Side-chain edits in a nanobody against a VRR-NUC domain protein

The target is a VRR-NUC domain-containing protein from Bacillota, and the sequence used here may be just one domain of it.

Target sequence: MSESNLQTKCLKYLKSQHIYAVNIYGSGRTGKGTPDVLSCINGKFVAFEFKVGNNQMQPDQVIHKKRIEDSGGKHYTPRSIEEFKQIINQLKG

Starting binder, a 125-residue nanobody (VHH): AVQLQASGGGFVQPGGSLRLSCAASGFTIWDRAMGWFRQAPGKEREFVSAIDRDGDVTLYADSVKGRFTISRDNSKNTVYLQMNSLRAEDTATYYCAAAPTGTSLGLRESDVLYWGQGTQVTVSS

Predicted complex (target, then binder):
């Protein structure tokens, strides 16, 4: 499964759960390392960076994760739709 | 000194229960993800469970889902693993693990900042 396929499945799940989420399609103008998806779940800022296999976050993605978390937001790196659903279902709860 | 002290292991019959505790000293757990890993003899250390810094999200390995429950008490600087319906394949040394500060979840072995010494769990008839 590619990261793009995983992202598509996860976005469909978010929509099915009526969660506000926006897909950040990366470019030079959006800033390097911006997470793939930004969302609001139960009033919390929640970002997702999708990874498959043993792929790791790039250095600029790690910087974004730190800045989000330091600001009180949440950042996750799900590697499967099953992991993603676990995260979403608990955050809704 | 930074320490994670795991306790609560022991011998138990199949179907039994144990509760592991992991007390942190020298640092606080309130601002980071915490987790449990285990290692059986001759096998690689494997992920068991993780909990984010607020306790809002927990993750479990498929092999323990529905049987194990991770929890945390930030006021006691302690993480717990309630293990129910234990099986022979759960026999292992269980290690608690702390992620760097600011980590919400995603506790992989490479993410771990501090490891505990481990506590032995043996499930045998």
């Amino acid at each position: 499964m590619s990261e793009s396929n995983l992202q598509t499945k996860c976005l469909k799940y978010l929509k099915s759960q009526h969660i506000y989420a926006v897909n950040i399609y990366g470019s030079g103008r959006t800033g390097k390392g911006t997470p793939d998806v930004l969302s609001c779940i139960n009033g919390k800022f929640v970002a997702f960076e999708f990874k498959v296999g043993n792929n790791q976050m790039q250095p600029d993605q790690v910087i974004h994760k730190k800045r989000i978390e330091d600001s009180g937001g949440k950042h996750y790196t799900p590697r499967s739709i099953e992991e993603f659903k676990q995260i979403i279902n608990q955050l809704k709860g | 000194a930074v320490q994670l002290q795991a306790s609560g292991g022991g011998f138990v019959q199949p179907g039994g229960s144990l509760r592991l505790s992991c007390a942190a000293s020298g640092f606080t757990i309130w601002d980071r993800a915490m987790g449990w890993f285990r290692q059986a003899p001759g096998k690689e250390r494997e992920f068991v469970s993780a909990i984010d810094r607020d306790g809002d999200v927990t993750l479990y390995a498929d092999s323990v889902k529905g049987r194990f429950t991770i929890s945390r008490d930030n006021s006691k600087n302690t993480v717990y693993l309630q293990m129910n319906s234990l099986r022979a394949e759960d026999t292992a040394t269980y290690y608690c693990a702390a992620a760097p500060t600011g980590t919400s979840l995603g506790l992989r072995e490479s993410d771990v900042l501090y490891w505990g010494q481990g506590t032995q769990v043996t499930v045998s008839s």

At the start, the site comprises the target's strand residues K74 and Y76, loop residue R79, and helix residues E83, Q86, I87, Q90 and L91. The nanobody meets them with its CDR2 and CDR3 loops. Numbering runs sequentially along each chain and follows no antibody scheme.

All structures and binding outcomes here are computed predictions, not measurements. Each step edits the binder and compares the result with the working design, the best one so far.

Problem 1. Binder L59, in CDR2, rests against target E83 and Q86. Does L59Y enhance predicted binding?

Solution. No, it greatly reduces predicted binding, and L59 stays. The variant has no reliable modeled pose, so its contacts are unknown. Tyrosine may be too bulky for this spot against the helix.

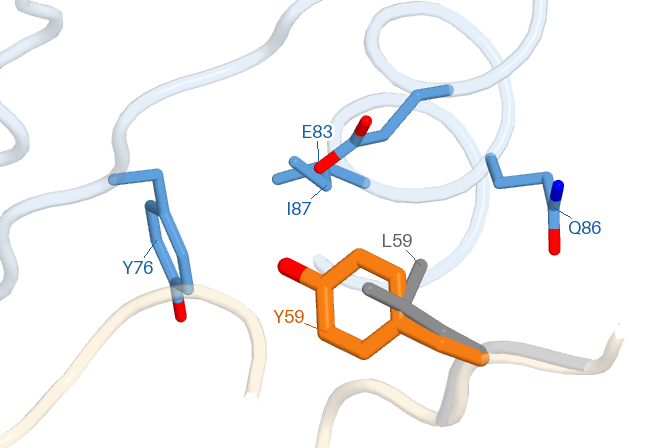
L59Y laid onto the earlier pose near target E83 and Q86, with the old side chain gray, the new one orange and target residues blue. The close-ups each come from a single predicted structure, whose polar contacts are dashed; a bond that most other predictions lack is treated as absent in the text.

Problem 2. Binder V57, in CDR2, nestles among target Y76, I87, Q90 and L91. Suppose someone swaps in V57I. Would that be an upgrade for binding?

Solution. No, it is a large predicted downgrade, with no trustworthy placement on the target. Isoleucine adds only one carbon, which suggests that this mostly hydrophobic pocket has little room to spare.

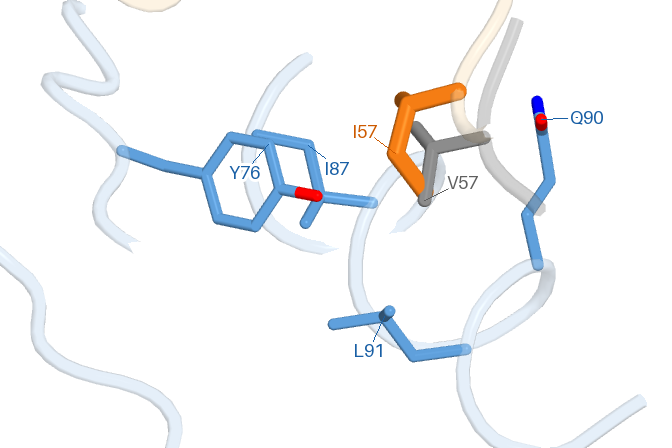
V57I with target Y76, I87, Q90 and L91.

Problem 3. Binder L105, in CDR3, lies against target Y76. Does L105A make this nanobody a better binder?

Solution. No, it is predicted to be a far worse one, and its pose is uncertain. Alanine is probably too short to cover the tyrosine ring as leucine does.

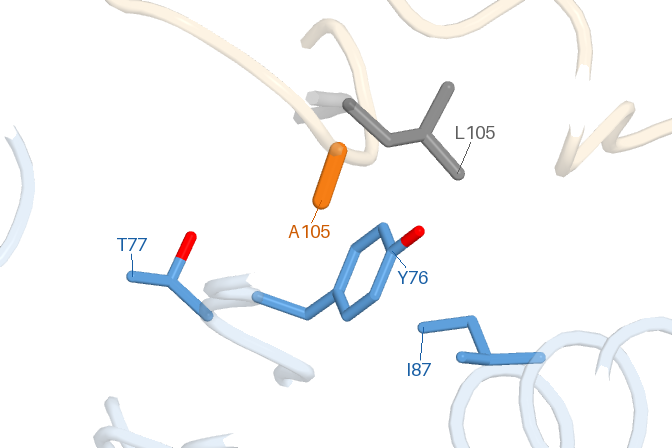
L105A beside target Y76, T77 and I87.

Problem 4. Binder D56, in CDR2, leans on target K74 and forms a salt bridge with it. Could D56N boost affinity for the target?

Solution. No, predicted affinity falls sharply, and no dependable complex emerges. Asparagine keeps roughly the shape of aspartate without the charge, so attraction to the lysine probably matters.

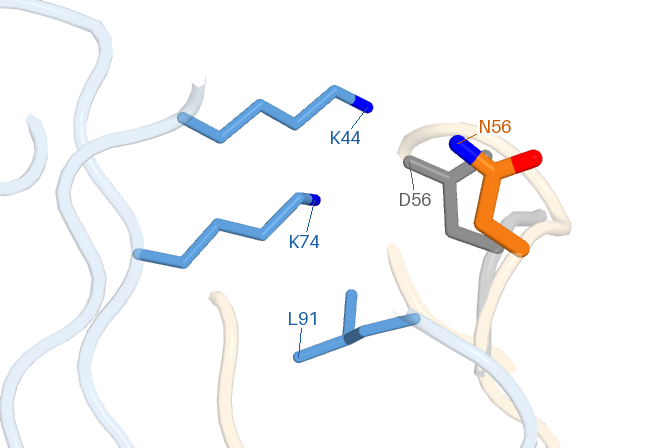
D56N laid onto the earlier pose, near target K44, K74 and L91.

Problem 5. L105R puts a long, charged side chain in place of the binder leucine that touches target Y76. Is this variant predicted to be the better binder?

Solution. No, it is predicted to be far worse and cannot be placed with confidence. Together with the alanine result, this suggests a need for nonpolar bulk here.

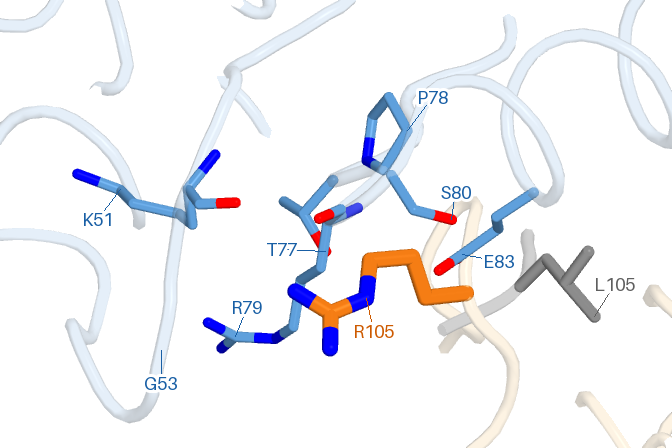
L105R laid onto the earlier pose, near target T77, R79 and E83.

Problem 6. In CDR3, binder S104 touches target Y76, while binder R108 sits against target R79, another positive residue. If we make S104Y+R108Y, do we lose affinity?

Solution. Yes, predicted affinity falls steeply, and the pose is unresolved. Two new rings may crowd the loop, but neither edit can be blamed alone. The starting nanobody remains the working design.

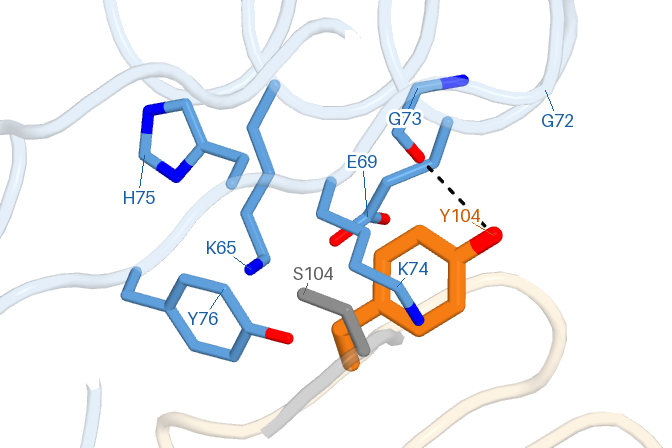
S104Y, one edit of the pair, near target K65, E69, K74 and Y76.

Problem 7. Binder G106, in CDR3, makes no lasting contact with the target. Does G106T enhance binding?

Solution. Yes, it enhances predicted binding and joins the working design. The threonine hydrogen-bonds to the backbone of target T77 and rests against target R79. These contacts probably help, and replacing a flexible glycine may also steady the loop.

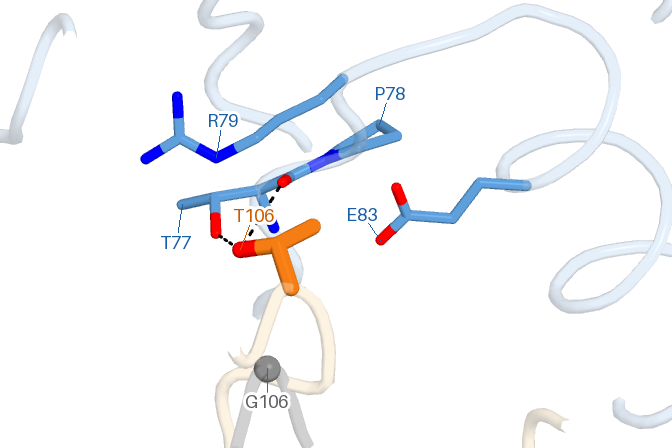
G106T with target T77, P78, R79 and E83.

Problem 8. Binder W30, in CDR1, has no consistent partner on the target. Would swapping in W30S be an upgrade?

Solution. No, the prediction is more of a wash, and W30 stays. Serine finds no partner either, although binder S104 now touches target T77. Position 30 seems to lie outside the interface, which would explain why such a large size change matters so little.

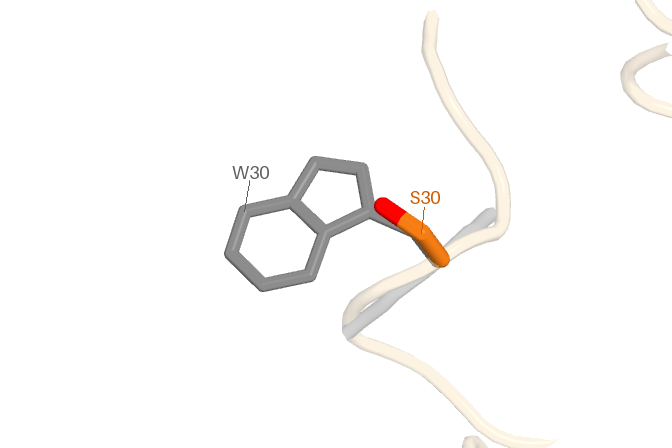
W30S, with no target residue close enough to draw.

Problem 9. D56F puts an aromatic ring in place of the binder aspartate paired with target K74. Does it make a better binder?

Solution. No, it is predicted to make a worse one, so D56 stays. Phenylalanine lies against target K74 and L91, and binder S104 picks up target T77, but the salt bridge is gone. As with asparagine, the missing charge is the likely cost.

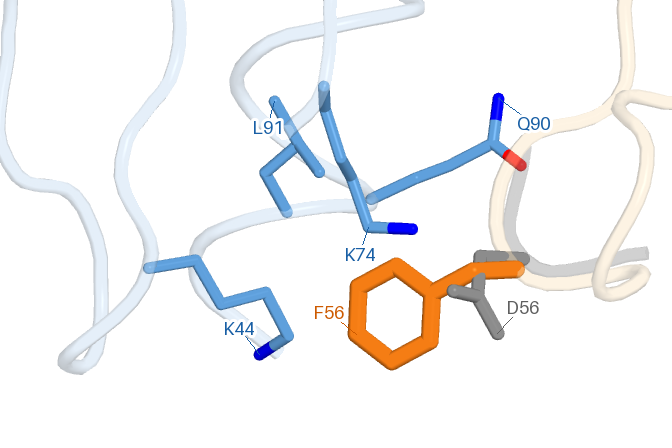
D56F among target K44, K74, Q90 and L91.

Problem 10. In CDR3, binder T101 has no stable target contact, while binder T106 engages target T77 and R79. Could T101F+T106N boost affinity?

Solution. Yes, the pair boosts predicted binding, and both edits carry forward. Binder F101 settles against target helix residues V62, K65 and K66. Binder N106 touches target E83 in place of the earlier partners, and binder L105 loses target Y76. A ring plausibly suits the valine and the nonpolar stems of the lysines, but this step alone cannot divide the credit.

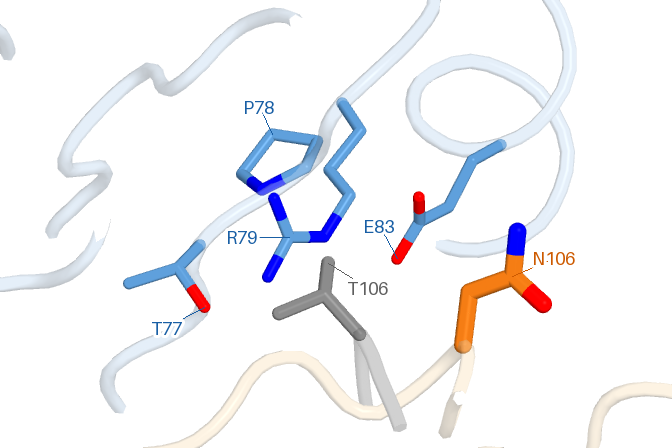
T106N, one edit of the pair, with target T77, P78, R79 and E83.

Problem 11. Binder N106 now rests on target E83. Is N106T, which restores threonine while keeping F101, predicted to give the better binder?

Solution. Yes, it is predicted better and becomes the working design. Binder T106 hydrogen-bonds to target E83 through both backbone and side chain, a likely source of the gain. Binder L105 regains target Y76, though binder D52 loses its salt bridge to target K74. This design differs from that of step 7 only by T101F, so the phenylalanine earns credit of its own.

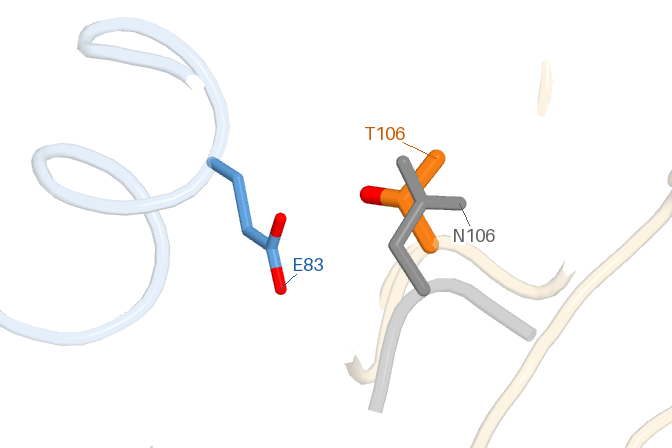
N106T beside target E83.

Problem 12. With CDR3 edited, binder L59 still lies against target E83 and Q86. If we make L59Y in this setting, do we lose affinity?

Solution. Yes, predicted affinity drops greatly, as in step 1. Tyrosine touches the same two residues, and binder S104 gains a hydrogen bond to the backbone of target T77. The contacts do not explain the loss.

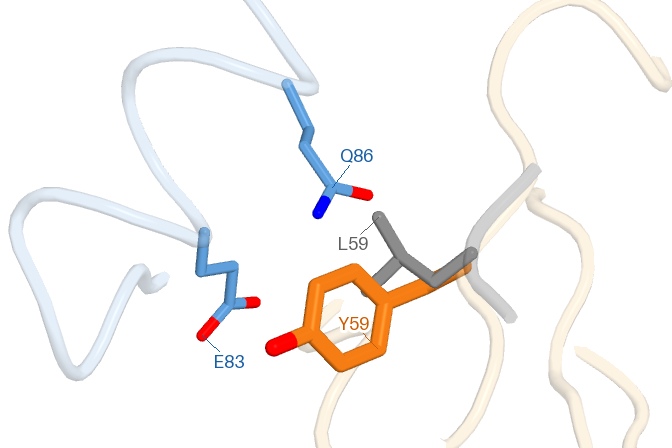
L59Y with target E83 and Q86.

Problem 13. Binder S104 now touches target R79 and hydrogen-bonds to target E83. Does S104T enhance binding?

Solution. No, it strongly reduces predicted binding. Threonine keeps both contacts and adds hydrogen bonds with target T77, so the contacts alone give no reason. Its extra methyl group might strain the loop, and added hydrogen bonds need not mean a better design.

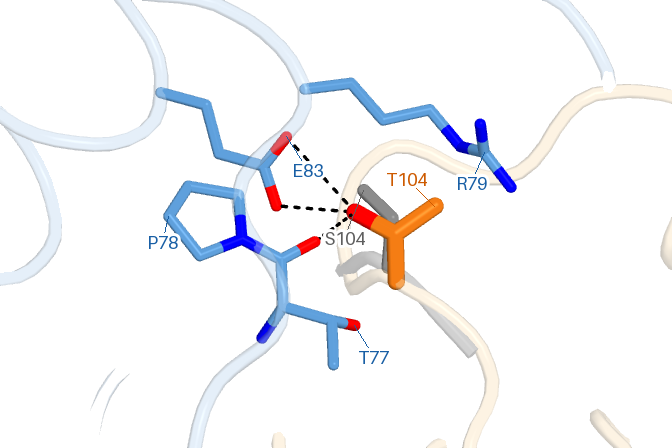
S104T with target T77, P78, R79 and E83.

Problem 14. Binder L105 touches target Y76 and I87, and its backbone hydrogen-bonds to target E83. Binder R108 hydrogen-bonds to target N54 and the backbone of target G53, close to target R79. Would L105V+R108Y be an upgrade?

Solution. No, it is a large predicted downgrade. Valine only grazes target Y76, and the new tyrosine lies on target R79 without the arginine's hydrogen bonds. Binder S104 shifts from target R79 and E83 to T77. Either edit could be responsible, since each gives up contacts.

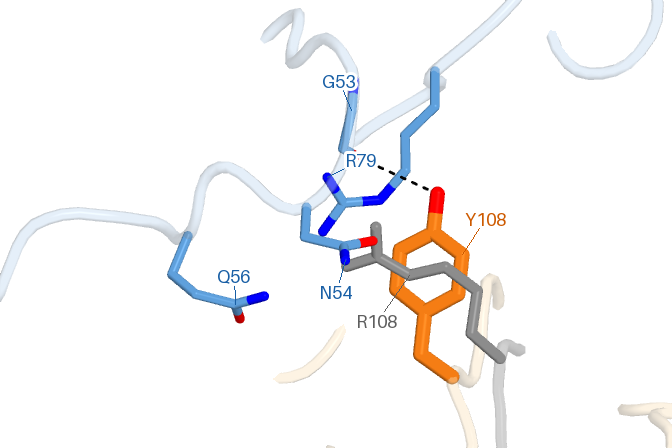
R108Y, one edit of the pair, with target G53, N54, Q56 and R79.

Problem 15. Binder T58, in CDR2, hydrogen-bonds to target Q90 through backbone and side chain, while binder R108 bonds to target G53 and N54. Does T58H+R108D make a better binder?

Solution. No, the prediction is a far worse one, with no credible pose. Aspartate could in principle attract target R79, but disrupted hydrogen bonding at either edited position may outweigh that.

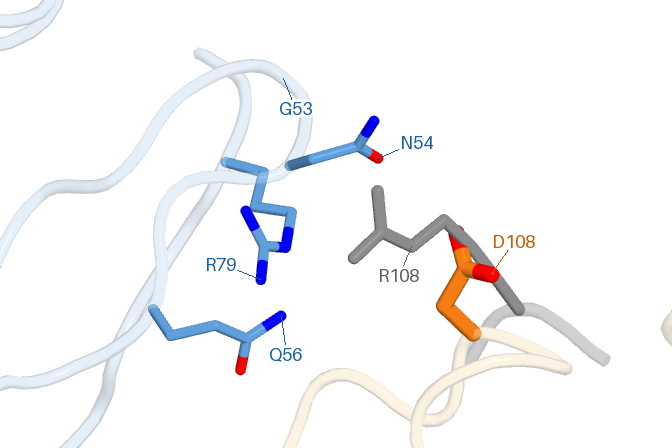
R108D, one edit of the pair, laid onto the earlier pose near target G53, N54, Q56 and R79.

Problem 16. Binder L59 contacts target E83 and Q86, and binder G102, in CDR3, just brushes target M57, K65 and T77. Could L59T+G102V boost affinity?

Solution. No, binding is expected to weaken greatly, and the modeled complex is unreliable. Threonine may cover the helix poorly, or valine may not fit where glycine does. This step cannot separate the two.

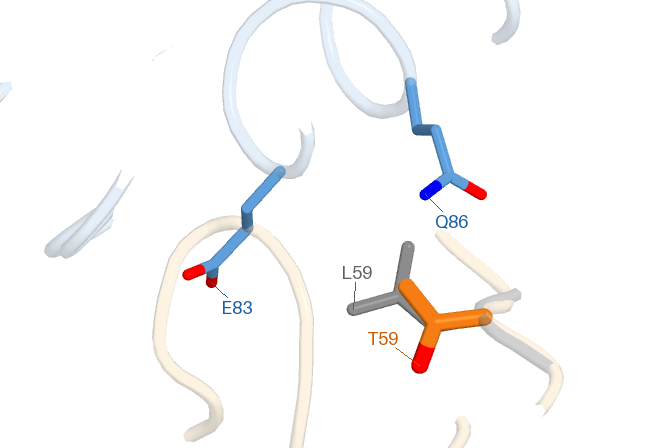
L59T, one edit of the pair, laid onto the earlier pose near target E83 and Q86.

Problem 17. V57M puts a longer, flexible side chain where the binder's valine meets target Y76, I87, Q90 and L91. Is this variant predicted to be the better binder?

Solution. No, it is predicted far worse, with no well-defined placement. Methionine and isoleucine are both hydrophobic and both larger than valine, so size appears to be the constraint.

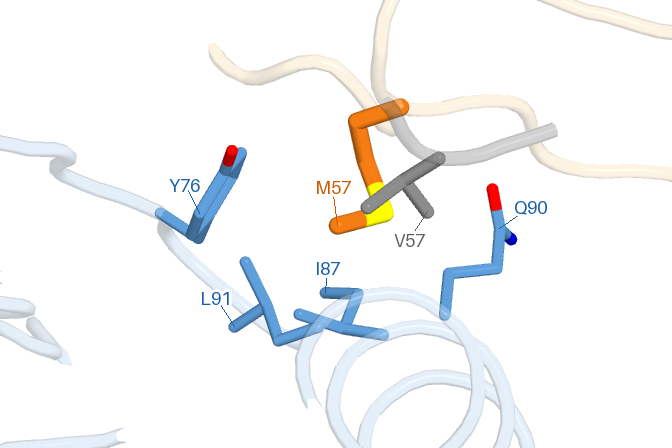
V57M with target Y76, I87, Q90 and L91.

Problem 18. Binder D52, in CDR2, touches and hydrogen-bonds to target Y76, while binder G102 skims target M57, K65 and T77. If we make D52G+G102N, do we lose affinity?

Solution. Yes, computed affinity falls a long way, and the pose is in doubt. Losing the bond to the tyrosine and crowding the glycine's position are both plausible causes, but neither is tested alone.

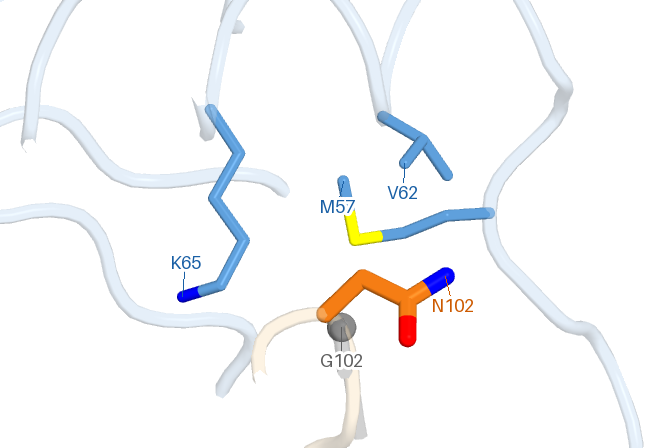
G102N, one edit of the pair, near target M57, V62 and K65.

Problem 19. Binder R108 hydrogen-bonds to target G53 and N54 while sitting near the like charge of target R79. Does R108S enhance binding?

Solution. No, it greatly reduces predicted binding and leaves no convincing pose. This single edit suggests that arginine's reach to the target loop is worth more than any repulsion costs. Serine is probably too short to span the gap.

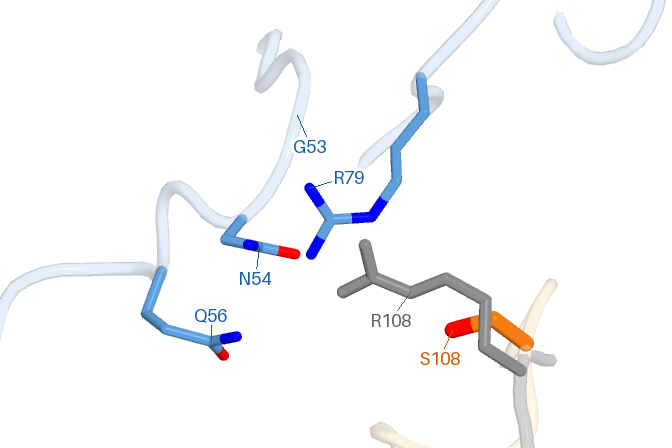
R108S laid onto the earlier pose, near target G53, N54, Q56 and R79.

The best design overall is the working design from step 11, which carries T101F+G106T relative to the start. It is predicted to bind far better than the starting nanobody, and its interface is modeled with confidence.

Final sequence: AVQLQASGGGFVQPGGSLRLSCAASGFTIWDRAMGWFRQAPGKEREFVSAIDRDGDVTLYADSVKGRFTISRDNSKNTVYLQMNSLRAEDTATYYCAAAPFGTSLTLRESDVLYWGQGTQVTVSS

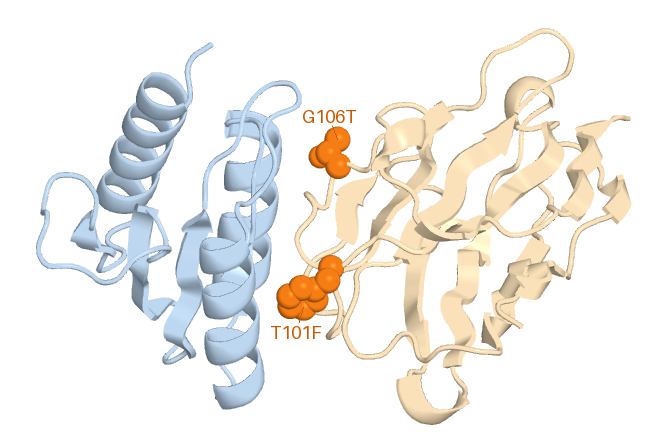
The whole final complex, with the target pale blue, the binder pale orange and the side chains that differ from the start as orange spheres.

In CDR2, the predictions favor a closely fitted nonpolar center with polar partners around it. Binder V57 suits the pocket formed by target Y76, I87, Q90 and L91, and binder L59 suits the helix surface at target E83 and Q86. Acidic binder residues D54 and D56 pair with target K74, while binder D52 and T58 hydrogen-bond to target Y76 and Q90, respectively. The final model also shows a salt bridge from binder R53 to target E69, which no step tests.

In CDR3, the predictions favor phenylalanine at 101 against target V62, K65 and K66, and leucine at 105 against target Y76 and I87. Small hydroxyl side chains, serine at 104 and threonine at 106, hydrogen-bond to target E83, and a long arginine at 108 reaches target G53 and N54.

The predictions argue against enlarging binder V57, L59 or S104, removing the charge of D56, shrinking or charging L105, and shortening R108. Binder D52, T58 and G102 are edited only in pairs, so the case for keeping each is less certain. The predicted gains come from positions that begin without a firm target contact, with the established interface residues left in place.